The surface this binder covers on the F5/8 type C domain protein from Chloroflexi bacterium ADurb.Bin360 is a patch of strands and adjoining loops, where valines, prolines and a phenylalanine lie among threonines and charged residues. The binder, a 93-residue minibinder, meets it mainly with two helices. None of the binders described here has been made or assayed, so every structure and every effect on binding is a prediction.

Target sequence: MTRTSSAVAQACSKVEISADGVTWTDIGSEATTVTLPKEVVTTGSVPVFDDDYHVTTSGKIAPITVTVSGVYTEEALEAFEQVLDVWEISGCGKRLDLRVTPRGGGVGQREITISPGVLVGLKPPDLSAADGGPALFEFDIFGNYTYAIATS

Starting binder sequence: SLPSKREREEIRRAAVKYIKEIVRLAQDEDASERAREAAQDLAQAIYNWFVEDTDETIRDLRRAYRVFRQVPEGRRLLREYGELGRALRLLDN

The two are predicted to dock like this:
């Protein structure tokens, strides 16, 4: 009996963010969970002048929101402070791209990317005097997935 | 006719807060096809506007909102989340 030997260990995933799509910061030391929702193709029907016939259109995929949970820290080079810097940009266009590499990174590996991404949520940590674990924060990236193979 | 800078900021804050609910409706298997399509178009118009705030992306957002509010599930969502409903009405001056 043969089982797959190429299963991916989730704990090994690489998680990166970018405010410009060029400079990528690995936040794997702080990120604890990335929730990647399903993209769904919606279909629409439009009447056409050709009488009793409707054309069914396919291929529209609504943007989705991805939630990342991570350890709250106040270090300038770590996830929370970098996300907060983007969150505090005024106006539209809080650009924050997300890239997830389930196998941990390297040439030939699948990268799942939202670029451009839009930062649409930032949740400060829940704090409890009875909870001895690290405080966790969350942020949300809005956009669509691109699936690519890493070349570097 | 187009929202002012202050009105756009109010729309943006409400859209950020409730975008997950719009996306959930776009993917809701129990919702009508018309509702899913209207929610998908609204979510797409919000994303396009978030990425680039122009008169054209605002007009597209207004068009998507007008369709969305005419769908029963859309009206229900805008009533349930009154802050969103009030903010999106600013698109209609």
């Amino acid at each position: 009996m043969t089982r797959t030997s190429s299963a991916v260990a989730q704990a090994c995933s690489k998680v990166e963010i970018s405010a410009d799509g060029v400079t990528w910061t690995d936040i794997g030391s702080e990120a604890t969970t990335v929730t990647l929702p399903k993209e769904v193709v919606t279909t629409g029907s439009v009447p056409v002048f050709d009488d009793d016939y409707h054309v069914t259109t396919s291929g529209k995929i609504a943007p989705i929101t991805v939630t990342v949970s991570g350890v709250y820290t106040e270090e300038a080079l770590e996830a929370f402070e970098q996300v907060l810097d983007v969150w505090e940009i005024s106006g539209c266009g809080k650009r924050l791209d997300l890239r997830v590499t389930p196998r941990g990174g390297g040439v030939g590996q699948r990268e799942i990317t939202i670029s451009p991404g839009v930062l649409v949520g930032l949740k400060p940590p829940d704090l409890s005097a009875a909870d001895g674990g690290p405080a966790l924060f969350e942020f949300d990236i809005f956009g669509n997935y691109t699936y690519a193979i890493a070349t570097s | 006719s187009l929202p002012s800078k202050r009105e756009r900021e109010e729309i943006r804050r409400a859209a950020v807060k409730y975008i997950k609910e719009i996306v959930r409706l776009a993917q809701d298997e129990d919702a009508s096809e018309r509702a899913r399509e209207a929610a998908q178009d609204l979510a797409q118009a919000i994303y396009n506007w978030f990425v680039e705030d122009t008169d054209e992306t605002i007009r597209d957002l207004r068009r998507a909102y007008r369709v969305f509010r005419q769908v029963p599930e859309g009206r229900r969502l805008l009533r349930e989340y009154g802050e969103l409903g009030r903010a999106l009405r600013l698109l209609d001056n």

At the start, the binder's first helix sets Val16 and Ile19 against the target's Val120, while its second brings Tyr47 and Phe50 to the target's Val118 and Phe142. Each mutant carries one swap in the binder and is compared with the template, meaning the best design so far.

## Leucine at 51

Taken on its own, leucine in place of Val51 appears to favor predicted binding. This second-helix position keeps its contact with the target's Pro116 and now reaches Val118 too, so the longer side chain probably covers more nonpolar surface. The mutant becomes the template.

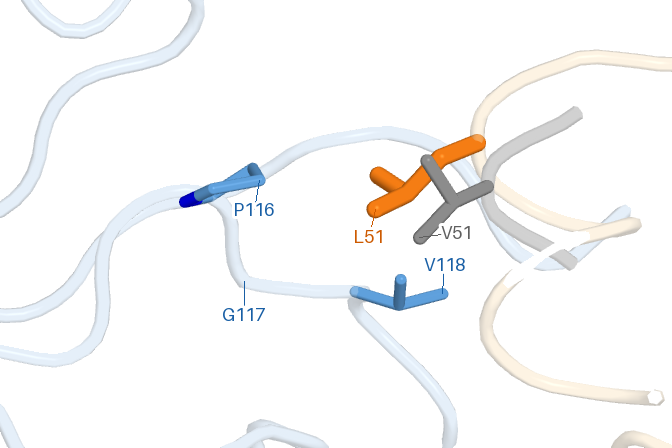
Leucine (orange) in place of Val51 (gray), with the target's Pro116, Gly117 and Val118 in blue. Dashes in these pictures mark polar contacts in a single prediction; the description keeps to bonds found in a majority of the models.

## Threonine at 50

With threonine in place of Phe50, predicted binding goes down sharply. The phenylalanine ring rests against the target's Val118, Val120 and Phe142, whereas threonine only grazes Gly93 and Val118. A short, partly polar side chain likely leaves this hydrophobic patch poorly covered. Phe50 stays.

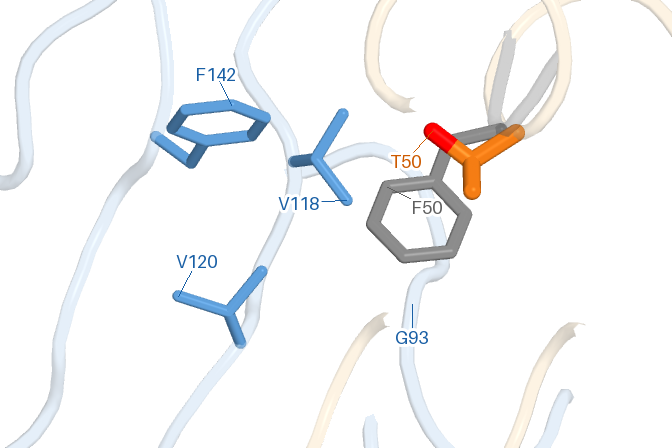
Threonine in place of Phe50, with the target's Gly93, Val118, Val120 and Phe142.

## Methionine at 9

The binder is altered by methionine in place of Glu9, and its modelled grip stays much as it was. Neither side chain makes lasting contact with the target from this first-helix position. Elsewhere, the binder's Gln40 gains a hydrogen bond to the target's Thr42, without evident benefit. The template is unchanged.

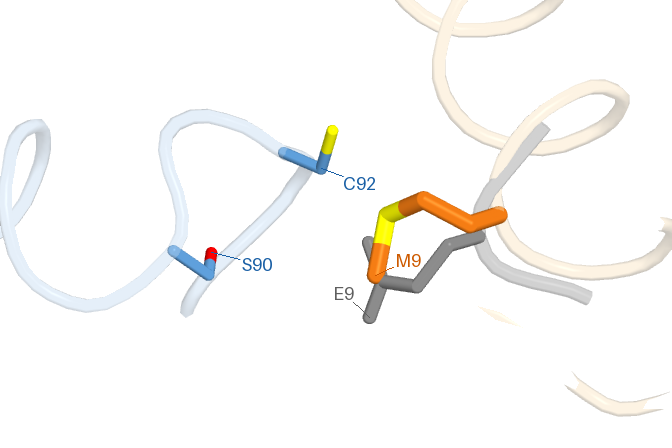
Methionine in place of Glu9, with the target's Ser90 and Cys92.

## Histidine at 47

When histidine is introduced in place of Tyr47, computed binding declines. Tyrosine lies against the target's Pro63, Val118, Phe142 and Gly143 and hydrogen-bonds to the backbone of Pro116. Histidine keeps that bond and adds one to the Phe142 backbone, but its smaller ring fits closely against Phe142 alone. The lost packing seems to outweigh the added bond, even with new contacts from the binder's Gln40 and Leu51. Tyr47 stays.

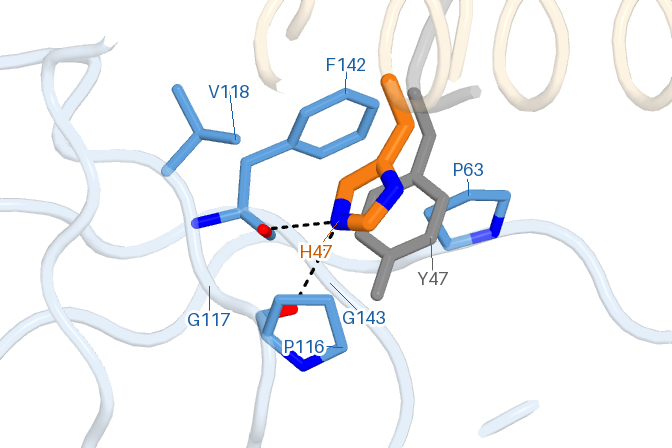
Histidine in place of Tyr47, with target residues including Pro63, Pro116, Val118 and Phe142.

## Leucine at 20

It seems that leucine in place of Lys20 is unfavorable to predicted binding. From the first helix, both residues touch the target's Thr65, but leucine loses lysine's contact and salt bridge with Asp140. That loss is a plausible cause, and a new contact between the binder's Val23 and the target's Phe142 does not make up for it. The swap is dropped.

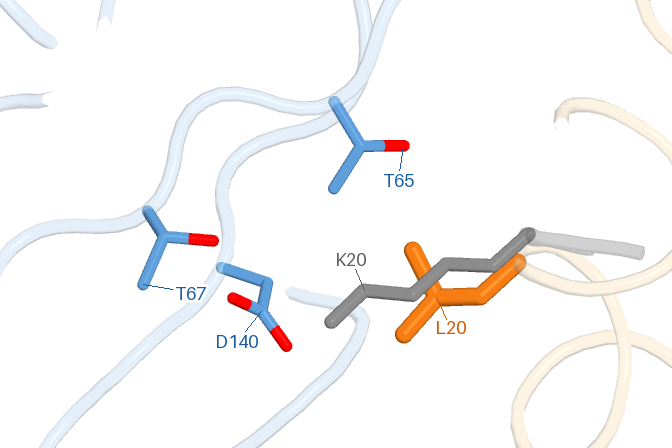
Leucine in place of Lys20, with the target's Thr65, Thr67 and Asp140.

## Asparagine at 40

Asparagine in place of Gln40 is predicted to roughly preserve the template's affinity. Glutamine, on the second helix, leans on the target's Thr42, Lys60 and Ala62. The shorter amide lets go of Lys60, stays against Ala62 and hydrogen-bonds to Thr42, apparently an even trade. The template keeps Gln40.

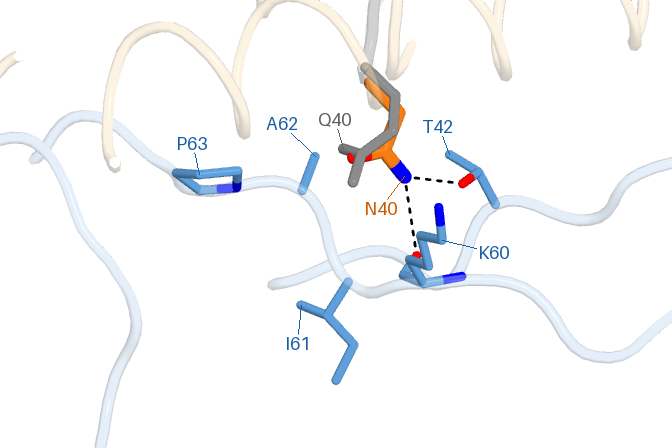
Asparagine in place of Gln40, with target residues including Thr42, Lys60 and Ala62.

## Valine at 50

On its own, valine in place of Phe50 appears to strongly disfavor modelled binding. It retains the target's Val118 but loses Val120 and Phe142. Valine is shaped like threonine without being polar, so hydrophobicity alone is evidently not enough here. Both are short and branch at the beta carbon, next to the backbone, which limits reach and suits helices poorly. Phe50 remains.

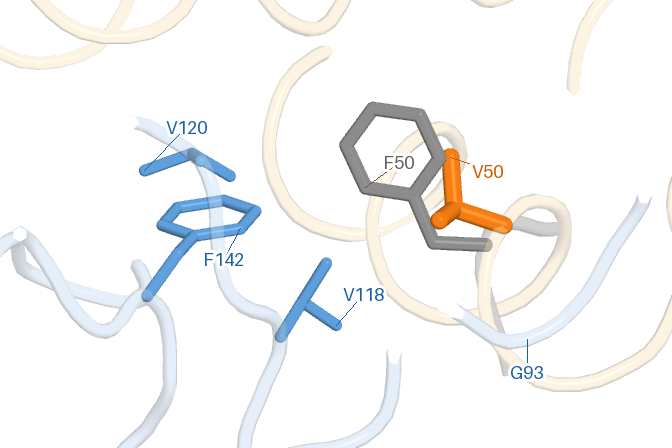
Valine in place of Phe50, with the target's Gly93, Val118, Val120 and Phe142.

## Alanine at 16

With alanine in place of Val16, predicted binding goes up. Both residues touch the target's Val120, so the contacts do not explain the gain. One possibility is that alanine, which favors helices far more than valine does, steadies the first helix. This mutant becomes the template, carrying Ala16 and Leu51.

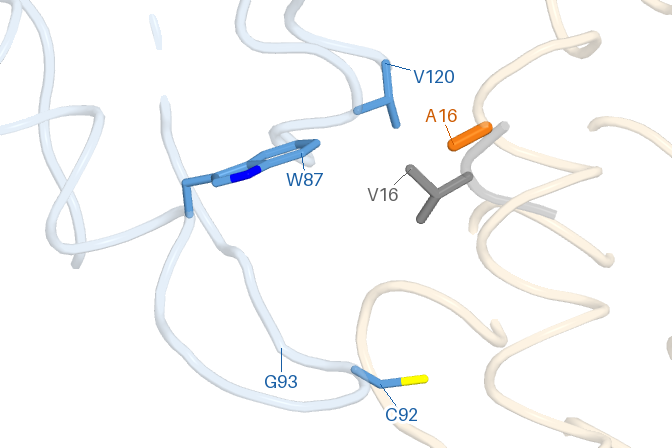
Alanine in place of Val16, with the target's Trp87, Cys92, Gly93 and Val120.

## Leucine at 50

The binder receives leucine in place of Phe50, and its computed grip tightens. Leucine keeps the backbone-to-backbone hydrogen bond with the target's Gly93 and the contact with Val118, while giving up Val120. The gain is therefore not a matter of added contacts. Leucine is longer than valine or threonine and branches farther out, so it may suit the helix while fitting this space more easily than a rigid ring. Leu50 joins the template.

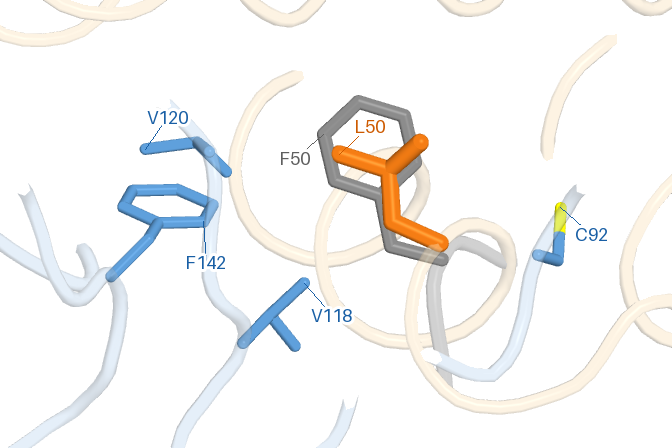
Leucine in place of Phe50, with the target's Cys92, Val118, Val120 and Phe142.

## Phenylalanine at 16

When phenylalanine enters the template in place of Ala16, predicted binding holds about steady. The ring keeps the target's Val120 and also reaches Trp87 and Lys94, for no net gain. Since a large residue is tolerated, alanine's advantage over valine probably comes from removing the beta branch more than from being small. Ala16 stays.

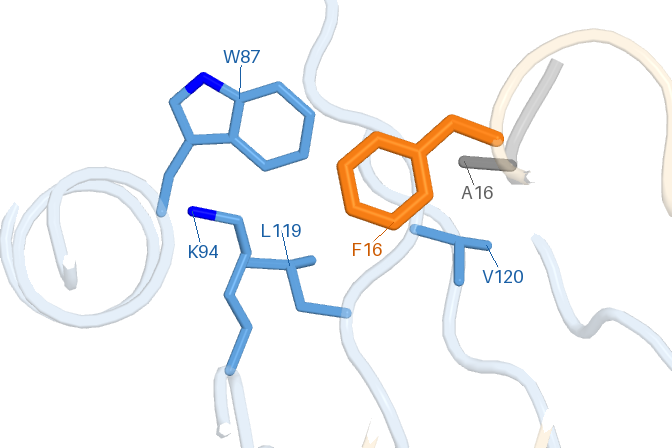
Phenylalanine in place of Ala16, with the target's Trp87, Lys94, Leu119 and Val120.

## Phenylalanine at 49

Phenylalanine in place of Trp49 seems highly unfavorable to modelled binding. Tryptophan, on the second helix, sits against Cys92 in a target loop, which the smaller ring only brushes. The binder's Arg12 gains a hydrogen bond to the backbone of the target's Gly91. The penalty is large for these modest changes, so tryptophan may also support the binder's own fold. Trp49 is retained.

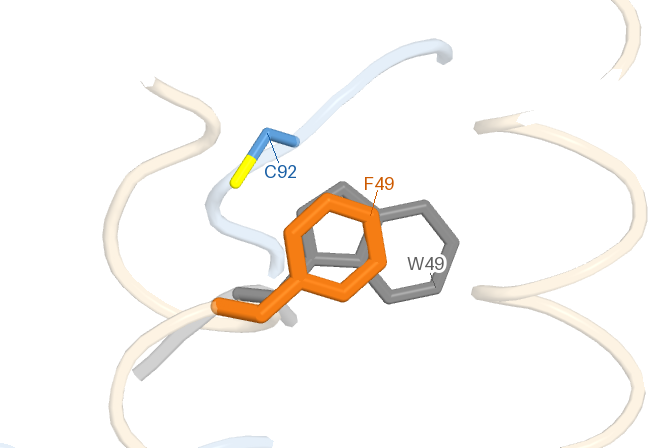
Phenylalanine in place of Trp49, with the target's Cys92.

## Leucine at 47

Compared with the template, leucine in place of Tyr47 is predicted to reduce affinity. It still meets the target's Pro63, Val118, Phe142 and Gly143, but has no hydroxyl to bond with the Pro116 backbone. Read alongside histidine, this suggests that the site rewards broad packing and the hydrogen bond together. The swap is set aside.

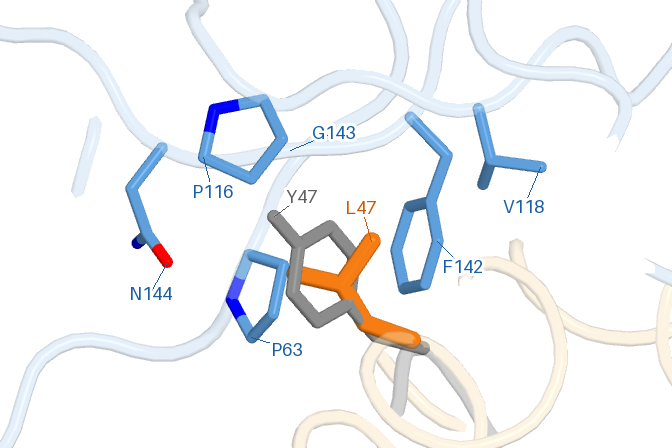
Leucine in place of Tyr47, with target residues including Pro63, Pro116, Val118 and Phe142.

## Tyrosine at 51

Taken alone, tyrosine in place of Leu51 appears to disfavor computed binding. It keeps leucine's contacts with the target's Arg95, Pro116 and Val118 and adds a hydrogen bond to Arg95. However, the binder's Leu50 loses its hold on the target's Val118, suggesting that the bulky ring disturbs its neighbor. Leu51 stays.

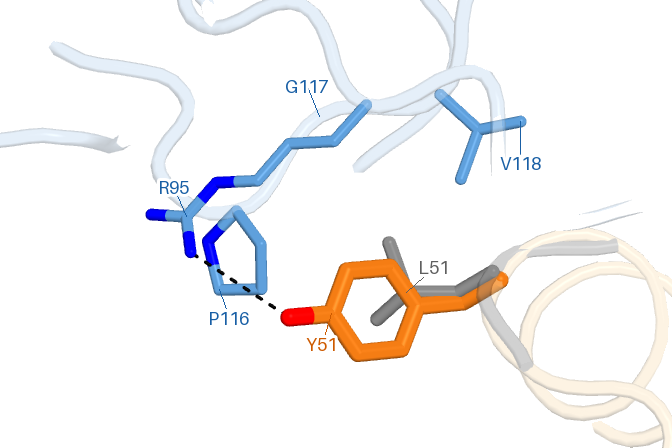
Tyrosine in place of Leu51, with the target's Arg95, Pro116, Gly117 and Val118.

## Aspartate at 37

With aspartate in place of Glu37, predicted binding essentially stays put. Either acid only skims the target's Thr42 from the second helix, so shortening the side chain while keeping its charge has little to disrupt. The template keeps Glu37.

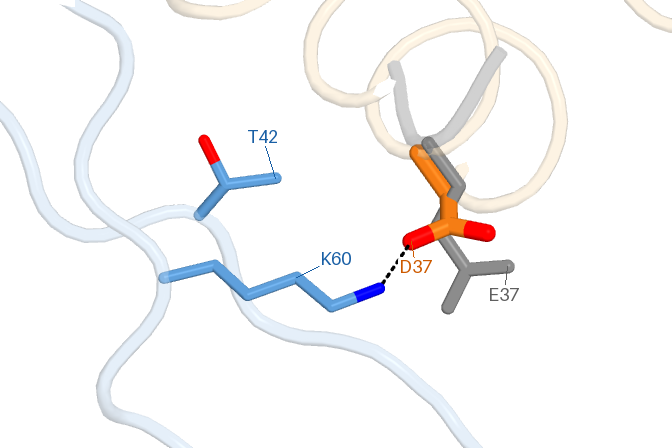
Aspartate in place of Glu37, with the target's Thr42 and Lys60.

## Arginine at 50

The binder is altered by arginine in place of Leu50, and its expected grip loosens greatly. Leucine engages the target's Gly93 and Val118, but the mutant cannot be placed reliably on the target, so its contacts are unknown. The cost of burying a charge in a nonpolar patch is a likely reason for the drop. Leu50 remains.

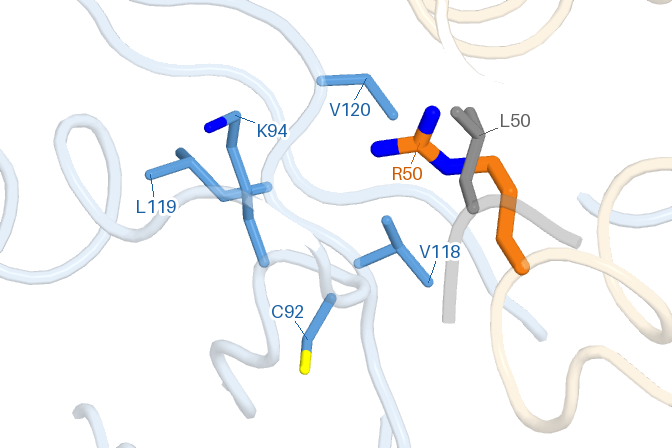
Arginine in place of Leu50, with target residues including Cys92, Lys94, Val118 and Val120.

## Methionine at 47

When methionine is introduced in place of Tyr47, modelled binding declines. The flexible chain still touches the target's Pro63, Phe142 and Gly143, but loses both Val118 and the hydrogen bond to the Pro116 backbone. This again suggests that tyrosine's ring and hydroxyl both matter. The template is unchanged.

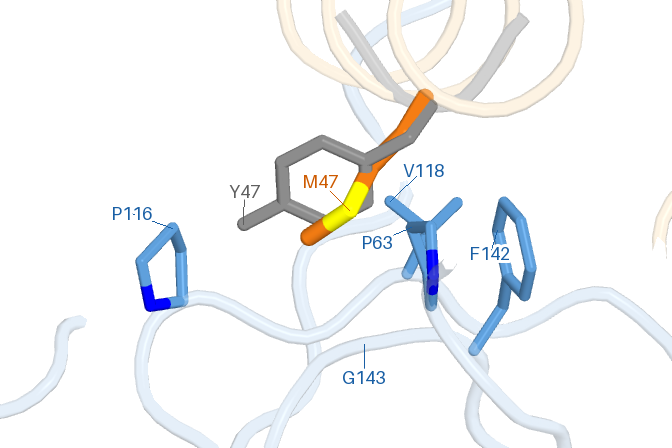
Methionine in place of Tyr47, with the target's Pro63, Pro116, Val118, Phe142 and Gly143.

The best design overall carries alanine in place of Val16, leucine in place of Phe50 and leucine in place of Val51. It is predicted to bind far better than the starting binder, and its interface is modelled with confidence.

Final binder sequence: SLPSKREREEIRRAAAKYIKEIVRLAQDEDASERAREAAQDLAQAIYNWLLEDTDETIRDLRRAYRVFRQVPEGRRLLREYGELGRALRLLDN

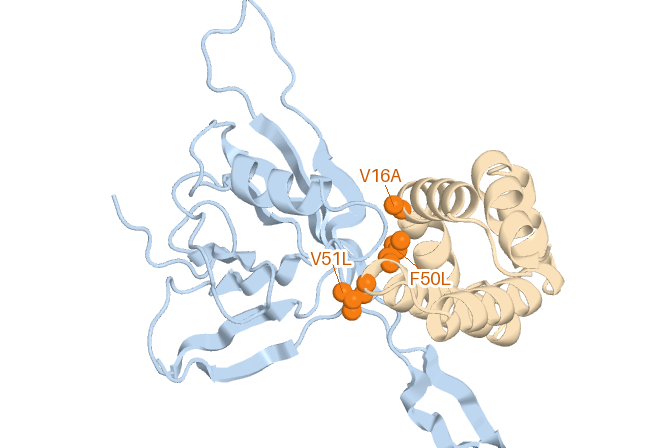
The whole final complex, with the target in pale blue, the binder in pale orange and the binder's changed side chains, Ala16, Leu50 and Leu51, as orange spheres.

The predictions favor a binder whose second helix fits closely over the target's Pro116, Val118 and Phe142. Binder position 47 does best with tyrosine, which combines broad packing with a hydrogen bond to the target's backbone. Positions 50 and 51 do best with leucine, nonpolar and of medium size, and position 49 with tryptophan against the target's Cys92. On the first helix, alanine or phenylalanine is preferred to valine at 16. Lysine is preferred to leucine at 20, although its salt bridge to the target's Asp140 is absent from the final model. Binder positions 9, 37 and 40 are indifferent to the single swap tried at each.

The predictions argue most strongly against short beta-branched residues or arginine at 50 and a smaller ring at 49. They also discourage giving up nonpolar packing for an extra hydrogen bond, as happens with histidine at 47 and tyrosine at 51.